# Designing a minibinder against a GIY-YIG nuclease

The target is a bacterial GIY-YIG nuclease family protein.

Target sequence: MEIRQVLECFAGEFGGIASKFHIRQLKVNEAATCSESYVANPGVYVFWKPNAVVKVGRHLTNARKRALEHIGANTGGTMADLVGLEEARLLLFSVIDPADRHWVAAVEIYLEFKLSPEVRSARLG

Starting binder sequence: MKKKKYKDMTPEERQKYNRLRRLFKLSFDALKKAIKEAKGAPVSKSTRKRLVKARDEMEELLQ

Co-folded model of the target and the binder:
């Protein structure tokens, strides 16, 4: 699955609320130092490597922080390896206004279903 | 499965427990709001049904 196809899945299902989101694509090894807007907002995170979605998840307060916790914990036994993979990407679908965080839940559930990630989500928060 | 009772927790354990409860409630409330707002508008029926299933699973954990 290509990154463009991931973005098209989001736009196709959520076109009516897409304007509530800011989408950021980061190299996994640069995600911790990114100072860009909205990365610390509620959002959906998607870990991608060439031809595979690795993990889809959400955090209803700080998407980047949660995404980085999975790397540090080596979630699924494989996620720490993404730091060494130059082509690995972290996609952040962040709500611009935290009042829209309920849509983060909807987006995560659809994308986790649609993208069939290698590491499954527990859905507890 | 024997969980430490709240009254037996240290102040630090209570702070962690209270934080986790707030995060769980936030997720549950978000699902309920998304289900209510999804009627006939920004998501497919299939996606709305998945939200309902997720909400029901979280509600079961509260019991």
């Amino acid at each position: 699955m290509e990154i463009r196809q991931v973005l098209e899945c989001f736009a196709g299902e959520f076109g009516g609320i897409a304007s509530k989101f800011h989408i950021r694509q980061l190299k996994v090894n640069e995600a911790a130092t990114c100072s860009e807007s909205y990365v610390a907002n509620p959002g959906v995170y998607v870990f991608w490597k060439p031809n595979a979605v690795v993990k889809v998840g959400r955090h209803l307060t700080n998407a980047r922080k949660r995404a980085l916790e999975h790397i540090g914990a080596n979630t699924g036994g494989t996620m720490a390896d993404l730091v060494g993979l130059e082509e690995a990407r972290l996609l952040l679908f962040s709500v611009i206004d935290p009042a829209d965080r309920h849509w983060v839940a909807a987006v995560e559930i659809y994308l986790e279903f649609k993208l069939s990630p290698e590491v499954r989500s527990a859905r507890l928060g | 499965m024997k969980k430490k009772k709240y009254k037996d927790m240290t102040p630090e354990e209570r702070q962690k427990y209270n934080r986790l409860r707030r995060l769980f409630k936030l997720s549950f409330d978000a699902l309920k709001k998304a289900i209510k707002e999804a009627k006939g508008a920004p998501v497919s029926k299939s996606t709305r049904k998945r939200l309902v299933k997720a909400r029901d699973e979280m509600e079961e954990l509260l019991q």

All structures and binding effects described here are computed predictions, and none has been measured.

## 1. Valine 43 to glutamate

In what direction, if any, does mutating the binder's valine 43 to glutamate move predicted binding? Sharply downward. Val43, in the loop between the binder's helices, rests against target Phe14, whereas the mutant cannot be placed on the target with confidence. A charged carboxylate is probably a poor partner for that aromatic ring. The starting design remains the incumbent, meaning the best design so far and the one each new mutant is made from.

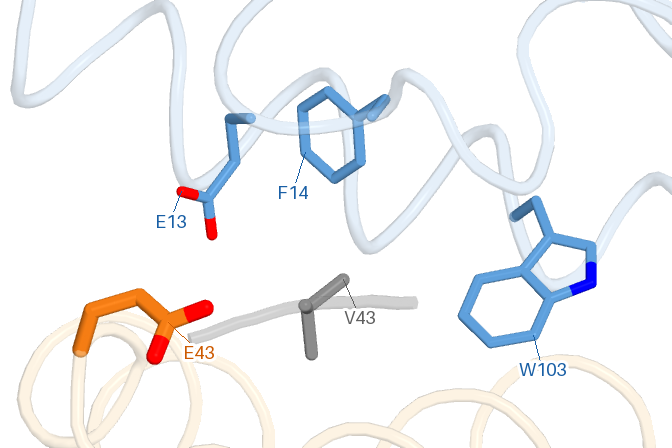
Valine 43 to glutamate is overlaid on the earlier pose, with the old side chain gray, the new one orange, and target Glu13, Phe14 and Trp103 blue. The close-ups each come from a single predicted structure, whose polar contacts are dashed; only those that persist from model to model count as bonds in the text.

## 2. Serine 27 to isoleucine and glutamate 37 to methionine

Should we expect serine 27 to isoleucine, together with glutamate 37 to methionine, to boost binding? No, expect a steep decline. In the binder's first helix, Ser27 grazes target Arg58, Leu60 and Gly125, while Glu37 hydrogen-bonds to target His102 and lies against it and Trp103. Both polar side chains become hydrophobic, and no reliable complex emerges. The blame cannot be divided between the mutations, and both are dropped.

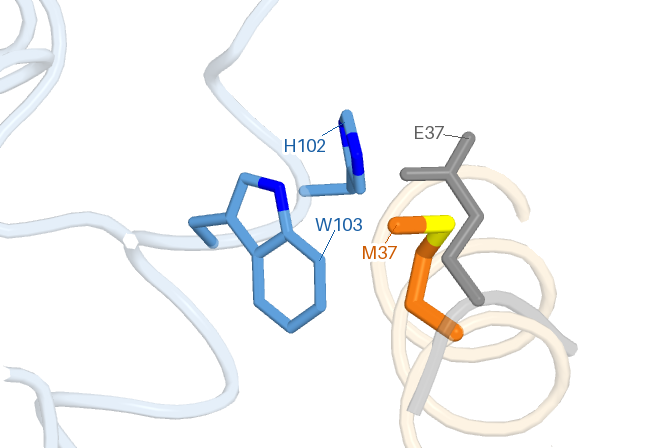
Glutamate 37 to methionine is overlaid on the earlier pose beside target His102 and Trp103.

## 3. Leucine 51 to tryptophan

Does the leucine 51 to tryptophan mutant bind more tightly than the incumbent? No, predicted binding is far weaker. Leu51, in the binder's second helix, fits against Ala106 and Ile109 on a target helix, but the mutant finds no convincing binding mode. Tryptophan is also hydrophobic, so the likely trouble is its bulk. Leucine stays.

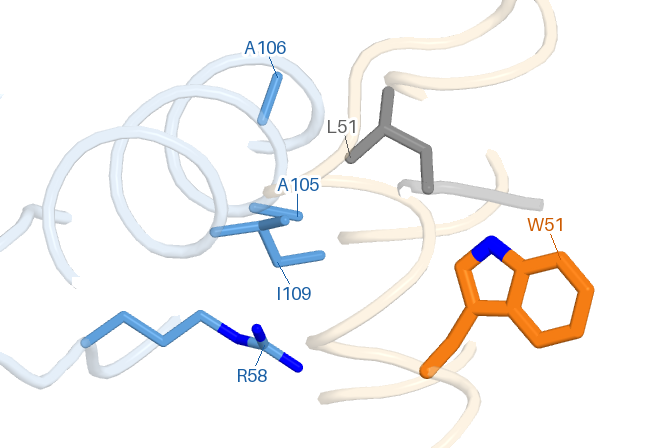
Leucine 51 to tryptophan is overlaid on the earlier pose near target Arg58, Ala105, Ala106 and Ile109.

## 4. Phenylalanine 24 to methionine

Which way, if at all, does phenylalanine 24 to methionine move predicted binding? Upward. Phe24, in the binder's first helix, has no lasting contact with the target, while Met24 brushes target Leu124. Binder Leu20 now also meets that leucine, and binder Ser27 hydrogen-bonds to target Arg58, although binder Leu51 loses target Ile109. A flexible chain may let this helix settle more comfortably than a rigid ring does. This mutant becomes the incumbent.

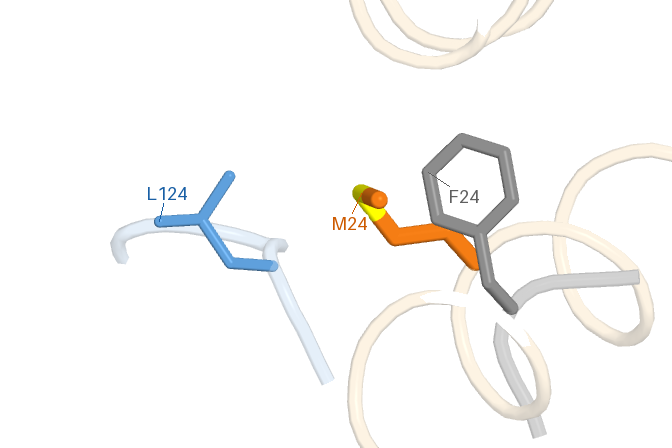
Phenylalanine 24 to methionine is shown with target Leu124.

## 5. Leucine 20 to lysine

Should we expect leucine 20 to lysine to strengthen binding? No, expect essentially no change. Leu20, in the binder's first helix, leans on target Leu124, which Lys20 only skims. Loosening this hydrophobic contact at no clear cost suggests that it contributes little. The incumbent keeps its leucine.

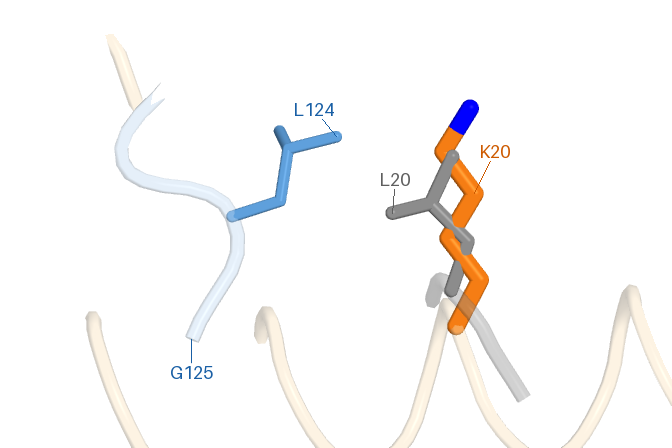
Leucine 20 to lysine appears beside target Leu124 and Gly125.

## 6. Leucine 31 to alanine

Does the leucine 31 to alanine mutant hold the target more tightly than the incumbent? No, modelled binding is much weaker. Leu31 reaches from the binder's first helix to target Ala105, and with alanine there is no trustworthy model of the complex. The target's side chain is only a methyl group, so the binder probably has to supply the bulk that fills this space. Leu31 is retained.

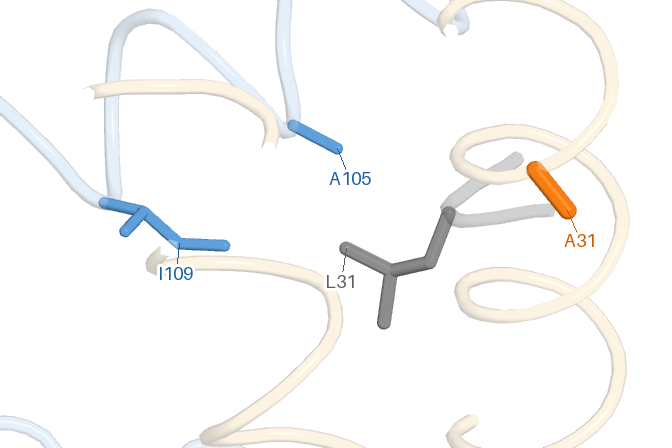
Leucine 31 to alanine is overlaid on the earlier pose with target Ala105 and Ile109.

## 7. Alanine 34 to isoleucine and alanine 38 to serine

In what direction, if any, do alanine 34 to isoleucine and alanine 38 to serine move predicted binding? Downward. In the binder's first helix, Ala34 touches target His102, and Ile34 reaches Trp103 as well. Position 38 grazes that tryptophan with either side chain. Binder Met24 and Leu51 gain packing against target Leu124 and Ile109, respectively, but binder Glu37 loses target Trp103.

Isoleucine may crowd its neighbors, or serine may make the helix less stable; the pair does not tell us which. Both alanines stay.

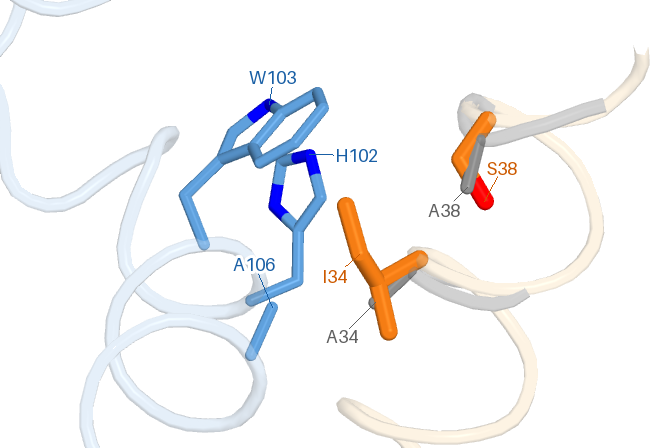
Alanine 34 to isoleucine and alanine 38 to serine are shown with target His102, Trp103 and Ala106.

## 8. Alanine 38 to tyrosine

Should we expect a boost from alanine 38 to tyrosine? No, expect binding to decline. Ala38, late in the binder's first helix, lightly touches target Trp103, while Tyr38 makes no consistent contact with the target. Aromatic rings can pack well together, but this position apparently does not offer a suitable geometry. The mutation is set aside.

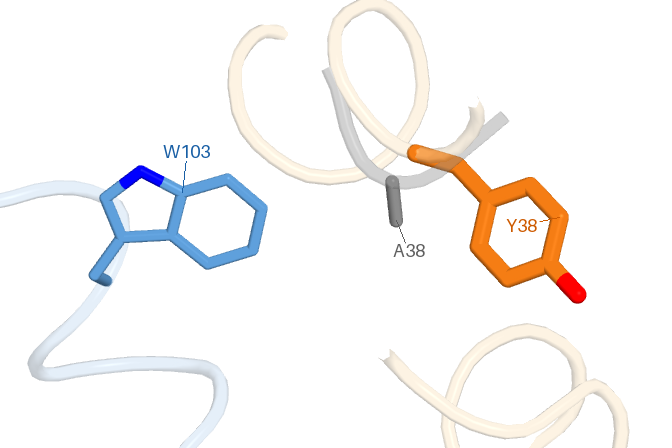
Alanine 38 to tyrosine is drawn with target Trp103.

## 9. Leucine 51 to isoleucine

Does the leucine 51 to isoleucine mutant bind more tightly than the incumbent? No, predicted binding is essentially unchanged. Either side chain sits against target Ala106, and binder Ala54 picks up a contact with target Ile109. Taken with the tryptophan mutant, this suggests that size matters more at position 51 than where the chain branches. Leu51 carries forward.

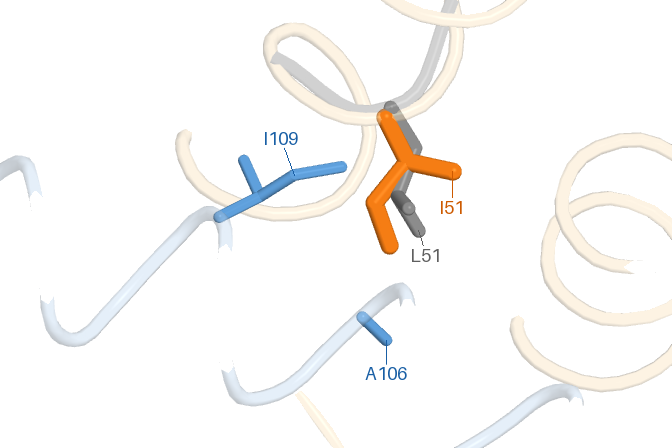
Leucine 51 to isoleucine appears with target Ala106 and Ile109.

## 10. Lysine 33 to methionine

Which way, if any, does lysine 33 to methionine shift predicted binding? Neither way; it stays put. Lys33, in the binder's first helix, lies along target His102, and Met33 does the same. The contact probably uses lysine's hydrocarbon stem, which methionine can mimic without the charge. The incumbent stands.

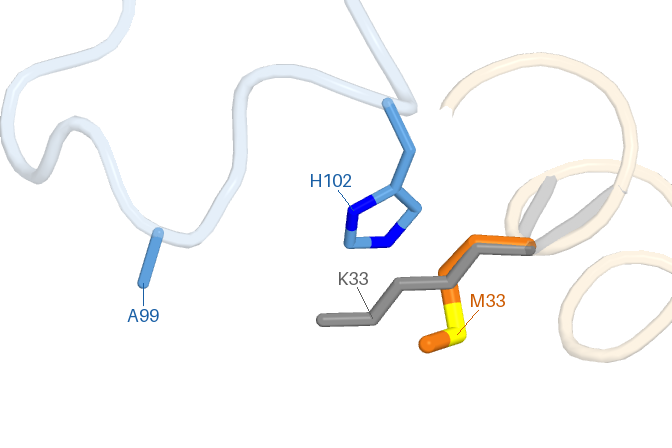
Lysine 33 to methionine is shown near target Ala99 and His102.

## 11. Lysine 33 to histidine and arginine 50 to valine

Should we expect lysine 33 to histidine, paired with arginine 50 to valine, to improve binding? No, expect a large decline. Binder position 33 still meets target His102. In the binder's second helix, Arg50 spans target Ile109 and Phe113, but Val50 reaches only Phe113. Binder Leu31 gains target Ile109 and binder Ala34 gains target Trp103, while binder Arg19 comes close to the like-charged target Arg66.

Charge repulsion or the loss of a long, flexible side chain at either site could be responsible, but neither mutation is tested alone. Neither is kept.

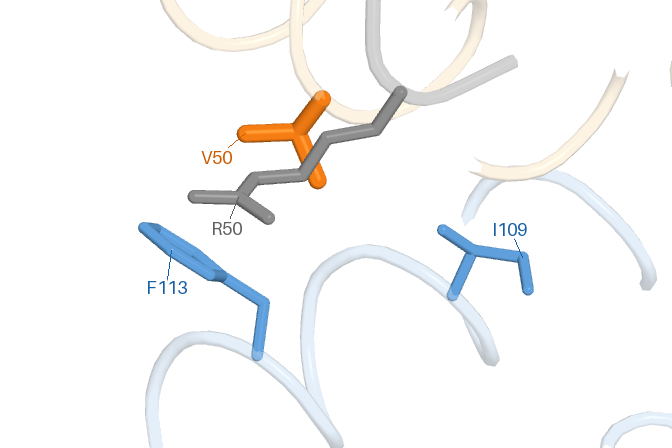
Arginine 50 to valine is drawn beside target Ile109 and Phe113.

## 12. Proline 42 to glycine

Does the proline 42 to glycine mutant bind the target more tightly than the incumbent? Yes, it is predicted to. In the incumbent's loop, Pro42 rests on target Gly16, whereas Gly42 just brushes target Glu13. The gains lie with other binder residues: Val43, Thr47 and Leu51 pick up target Trp103, Tyr110 and Ile109, respectively, although binder Arg50 loses that isoleucine.

Proline restricts the backbone, and glycine's freedom plausibly lets the loop and second helix seat themselves better. This mutant, carrying Met24 and Gly42, is the new incumbent.

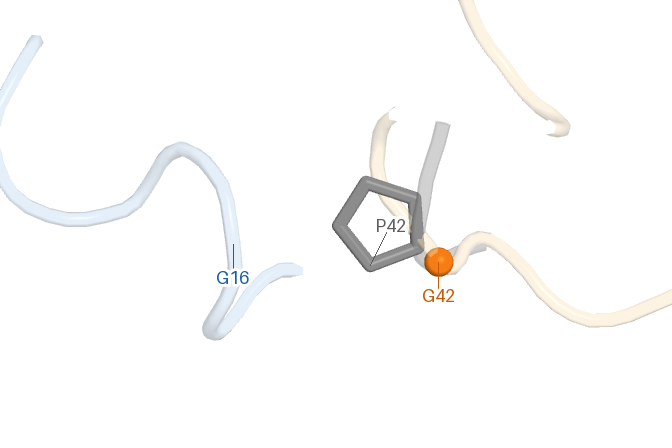
Proline 42 to glycine is shown with target Gly16.

## 13. Arginine 50 to leucine

In what direction, if any, does arginine 50 to leucine move computed binding? It stays about level. Binder Arg50 now contacts target Phe113, and Leu50 covers both Phe113 and Ile109. Elsewhere, binder Ala34 gains target Trp103 as binder Leu31 loses target Ala105. A positive charge seems unnecessary against this hydrophobic patch, but removing it brings no clear benefit, so Arg50 remains.

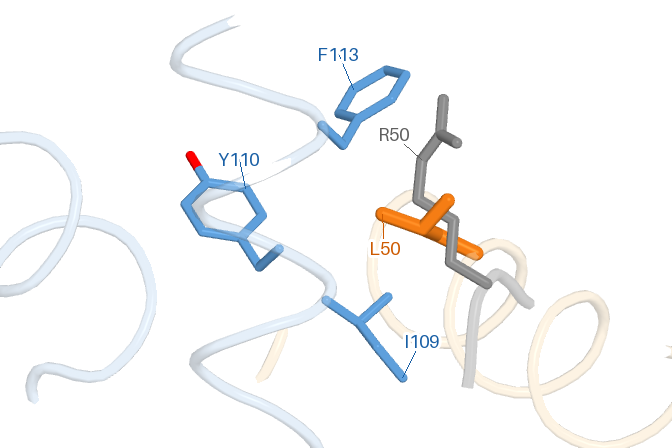
Arginine 50 to leucine appears with target Ile109, Tyr110 and Phe113.

## 14. Serine 27 to glutamate and leucine 61 to phenylalanine

Should we expect serine 27 to glutamate, combined with leucine 61 to phenylalanine, to boost binding? Yes, a boost is predicted. Where binder Ser27 hydrogen-bonds to target Arg58, Glu27 forms a salt bridge with it and also lies against target Leu60. Near the end of the binder's second helix, Phe61 presses on target Leu124, which Leu61 scarcely reaches. Binder Leu31 trades target Ala105 for Ala106, binder Ala34 and Ala38 close in on target Trp103, and binder Leu20 leaves target Leu124.

Charge pairing and a broader hydrophobic surface are both plausible causes, and their shares cannot be separated. Both mutations join the incumbent.

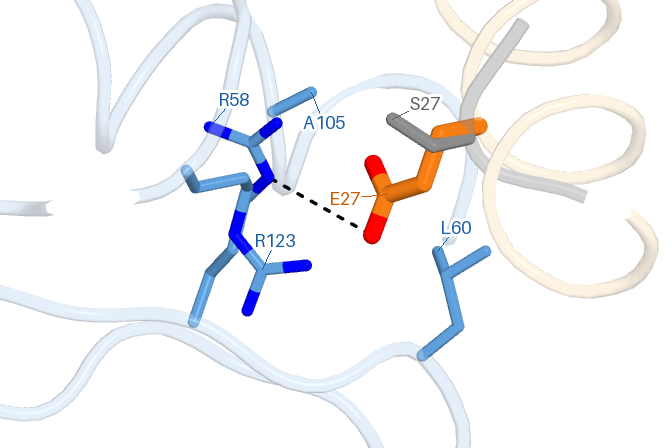
Serine 27 to glutamate is shown among target Arg58, Leu60, Ala105 and Arg123.

## 15. Glutamate 37 to lysine

Does the glutamate 37 to lysine mutant bind more tightly than the incumbent? No, modelled binding is about the same. Binder Glu37 hydrogen-bonds to target His102 and touches both it and Trp103, while Lys37 keeps only the tryptophan contact. Binder Ala38 and Val43 lose their packing against that tryptophan. Since even a charge reversal is tolerated, the hydrogen bond appears dispensable in this design. The incumbent retains Glu37.

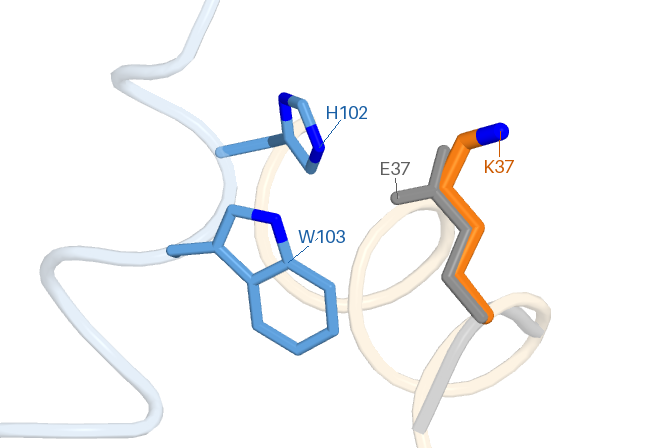
Glutamate 37 to lysine is drawn with target His102 and Trp103.

## 16. Methionine 58 to arginine

Which way, if at all, does methionine 58 to arginine move predicted binding? Far downward. Met58, in the binder's second helix, nestles against target Gly125, and the mutant yields no dependable arrangement of the two proteins. Packing against glycine means approaching the backbone closely, which may leave too little room and water for arginine's charged tip. Methionine stays.

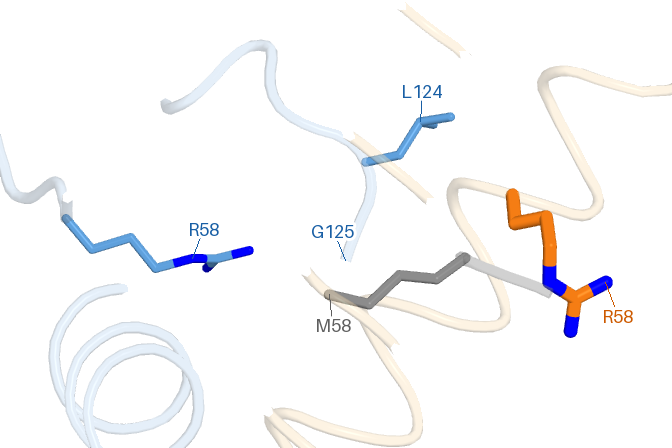
Methionine 58 to arginine is overlaid on the earlier pose near target Arg58, Leu124 and Gly125.

## 17. Glycine 42 to alanine

Should we expect glycine 42 to alanine to strengthen binding? No, expect a severe decline. Binder Gly42 grazes target Glu13, while Ala42 has no stable contact and the binder shifts on the target. Binder Leu31 loses target Ala106, and binder Ala34 and Ala38 come away from target Trp103. Both alanine and proline fare worse than glycine here, suggesting that the loop benefits from backbone angles that glycine adopts most easily. Gly42 is kept.

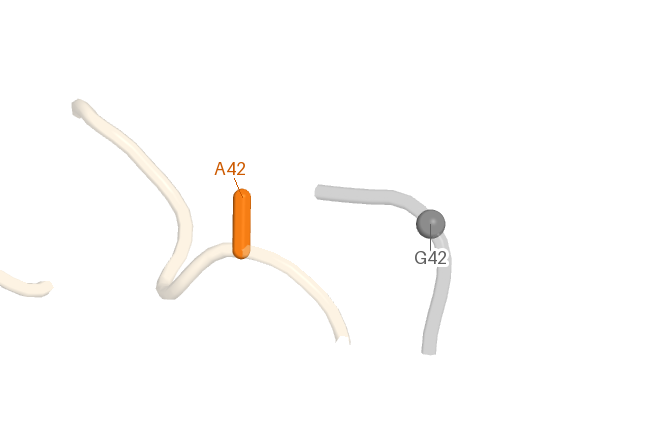
Glycine 42 to alanine is shown with the old binder superimposed on the new pose, and no target residue is near enough to draw.

## 18. Valine 43 to lysine

Does the valine 43 to lysine mutant bind more tightly than the incumbent? No, predicted binding is far weaker. Binder Val43 sits against target Phe14 and Trp103. Lys43 instead lies along target Glu13 and forms backbone hydrogen bonds with it. Binder Leu31 also loses target Ala106, and binder Arg50 loses target Ile109.

The new hydrogen bonds apparently cannot repay the lost packing. With glutamate also faring badly, this aromatic patch seems to disfavor either charge. Valine stays.

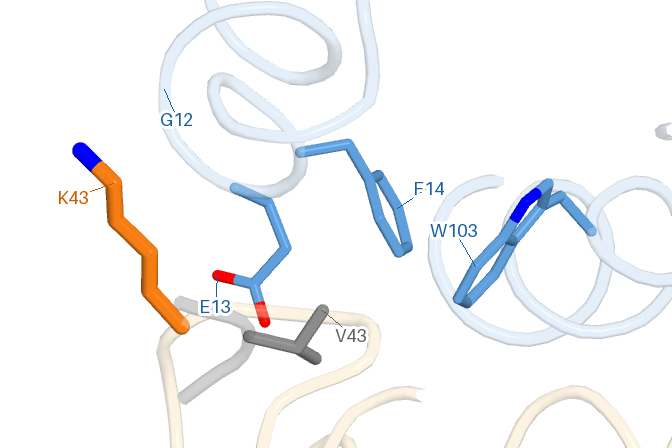
Valine 43 to lysine appears with target Gly12, Glu13, Phe14 and Trp103.

## What this target wants from a binder

The best design of the series is: MKKKKYKDMTPEERQKYNRLRRLMKLEFDALKKAIKEAKGAGVSKSTRKRLVKARDEMEEFLQ

It combines phenylalanine 24 to methionine, serine 27 to glutamate, proline 42 to glycine and leucine 61 to phenylalanine. It is predicted to bind far better than the starting design, and its interface is modelled with confidence.

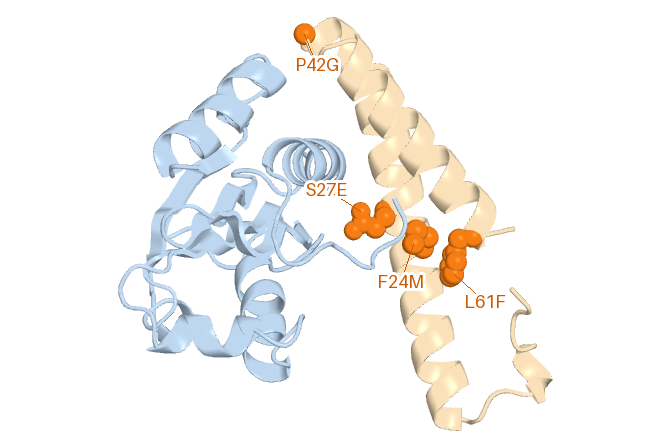
The whole final complex shows the target in pale blue and the binder in pale orange, with side chains that differ from the start as orange spheres.

The predictions favor medium-sized hydrophobic side chains at the heart of the interface. Binder Leu31 and Leu51 cover target Ala106 and Ile109, with isoleucine an acceptable substitute at 51. Binder Val43 meets target Phe14 and Trp103, and binder Met58 lies against target Gly125. Small residues are favored beside this core: glycine at binder position 42, and alanines at 34 and 38 facing target Trp103, although position 34 is never varied alone.

The predictions also favor binder Met24 beside target Leu124, and the combination of binder Phe61 on that same leucine with binder Glu27 opposite target Arg58. Binder Ser44 and Thr47 hydrogen-bond to target Glu13 in both the starting and final models, but their importance is untested. Binder positions 20, 33, 37 and 50 are more forgiving, each accepting a change of charge with a fairly long side chain.

The changes to avoid, by these predictions, are a charge at binder position 43, arginine at 58, a large ring at 38 or 51, a cut to alanine at 31, and alanine or proline at 42. Added contacts alone do not ensure better predicted binding; the favored designs match side-chain size and chemistry to the target while leaving the loop free to turn.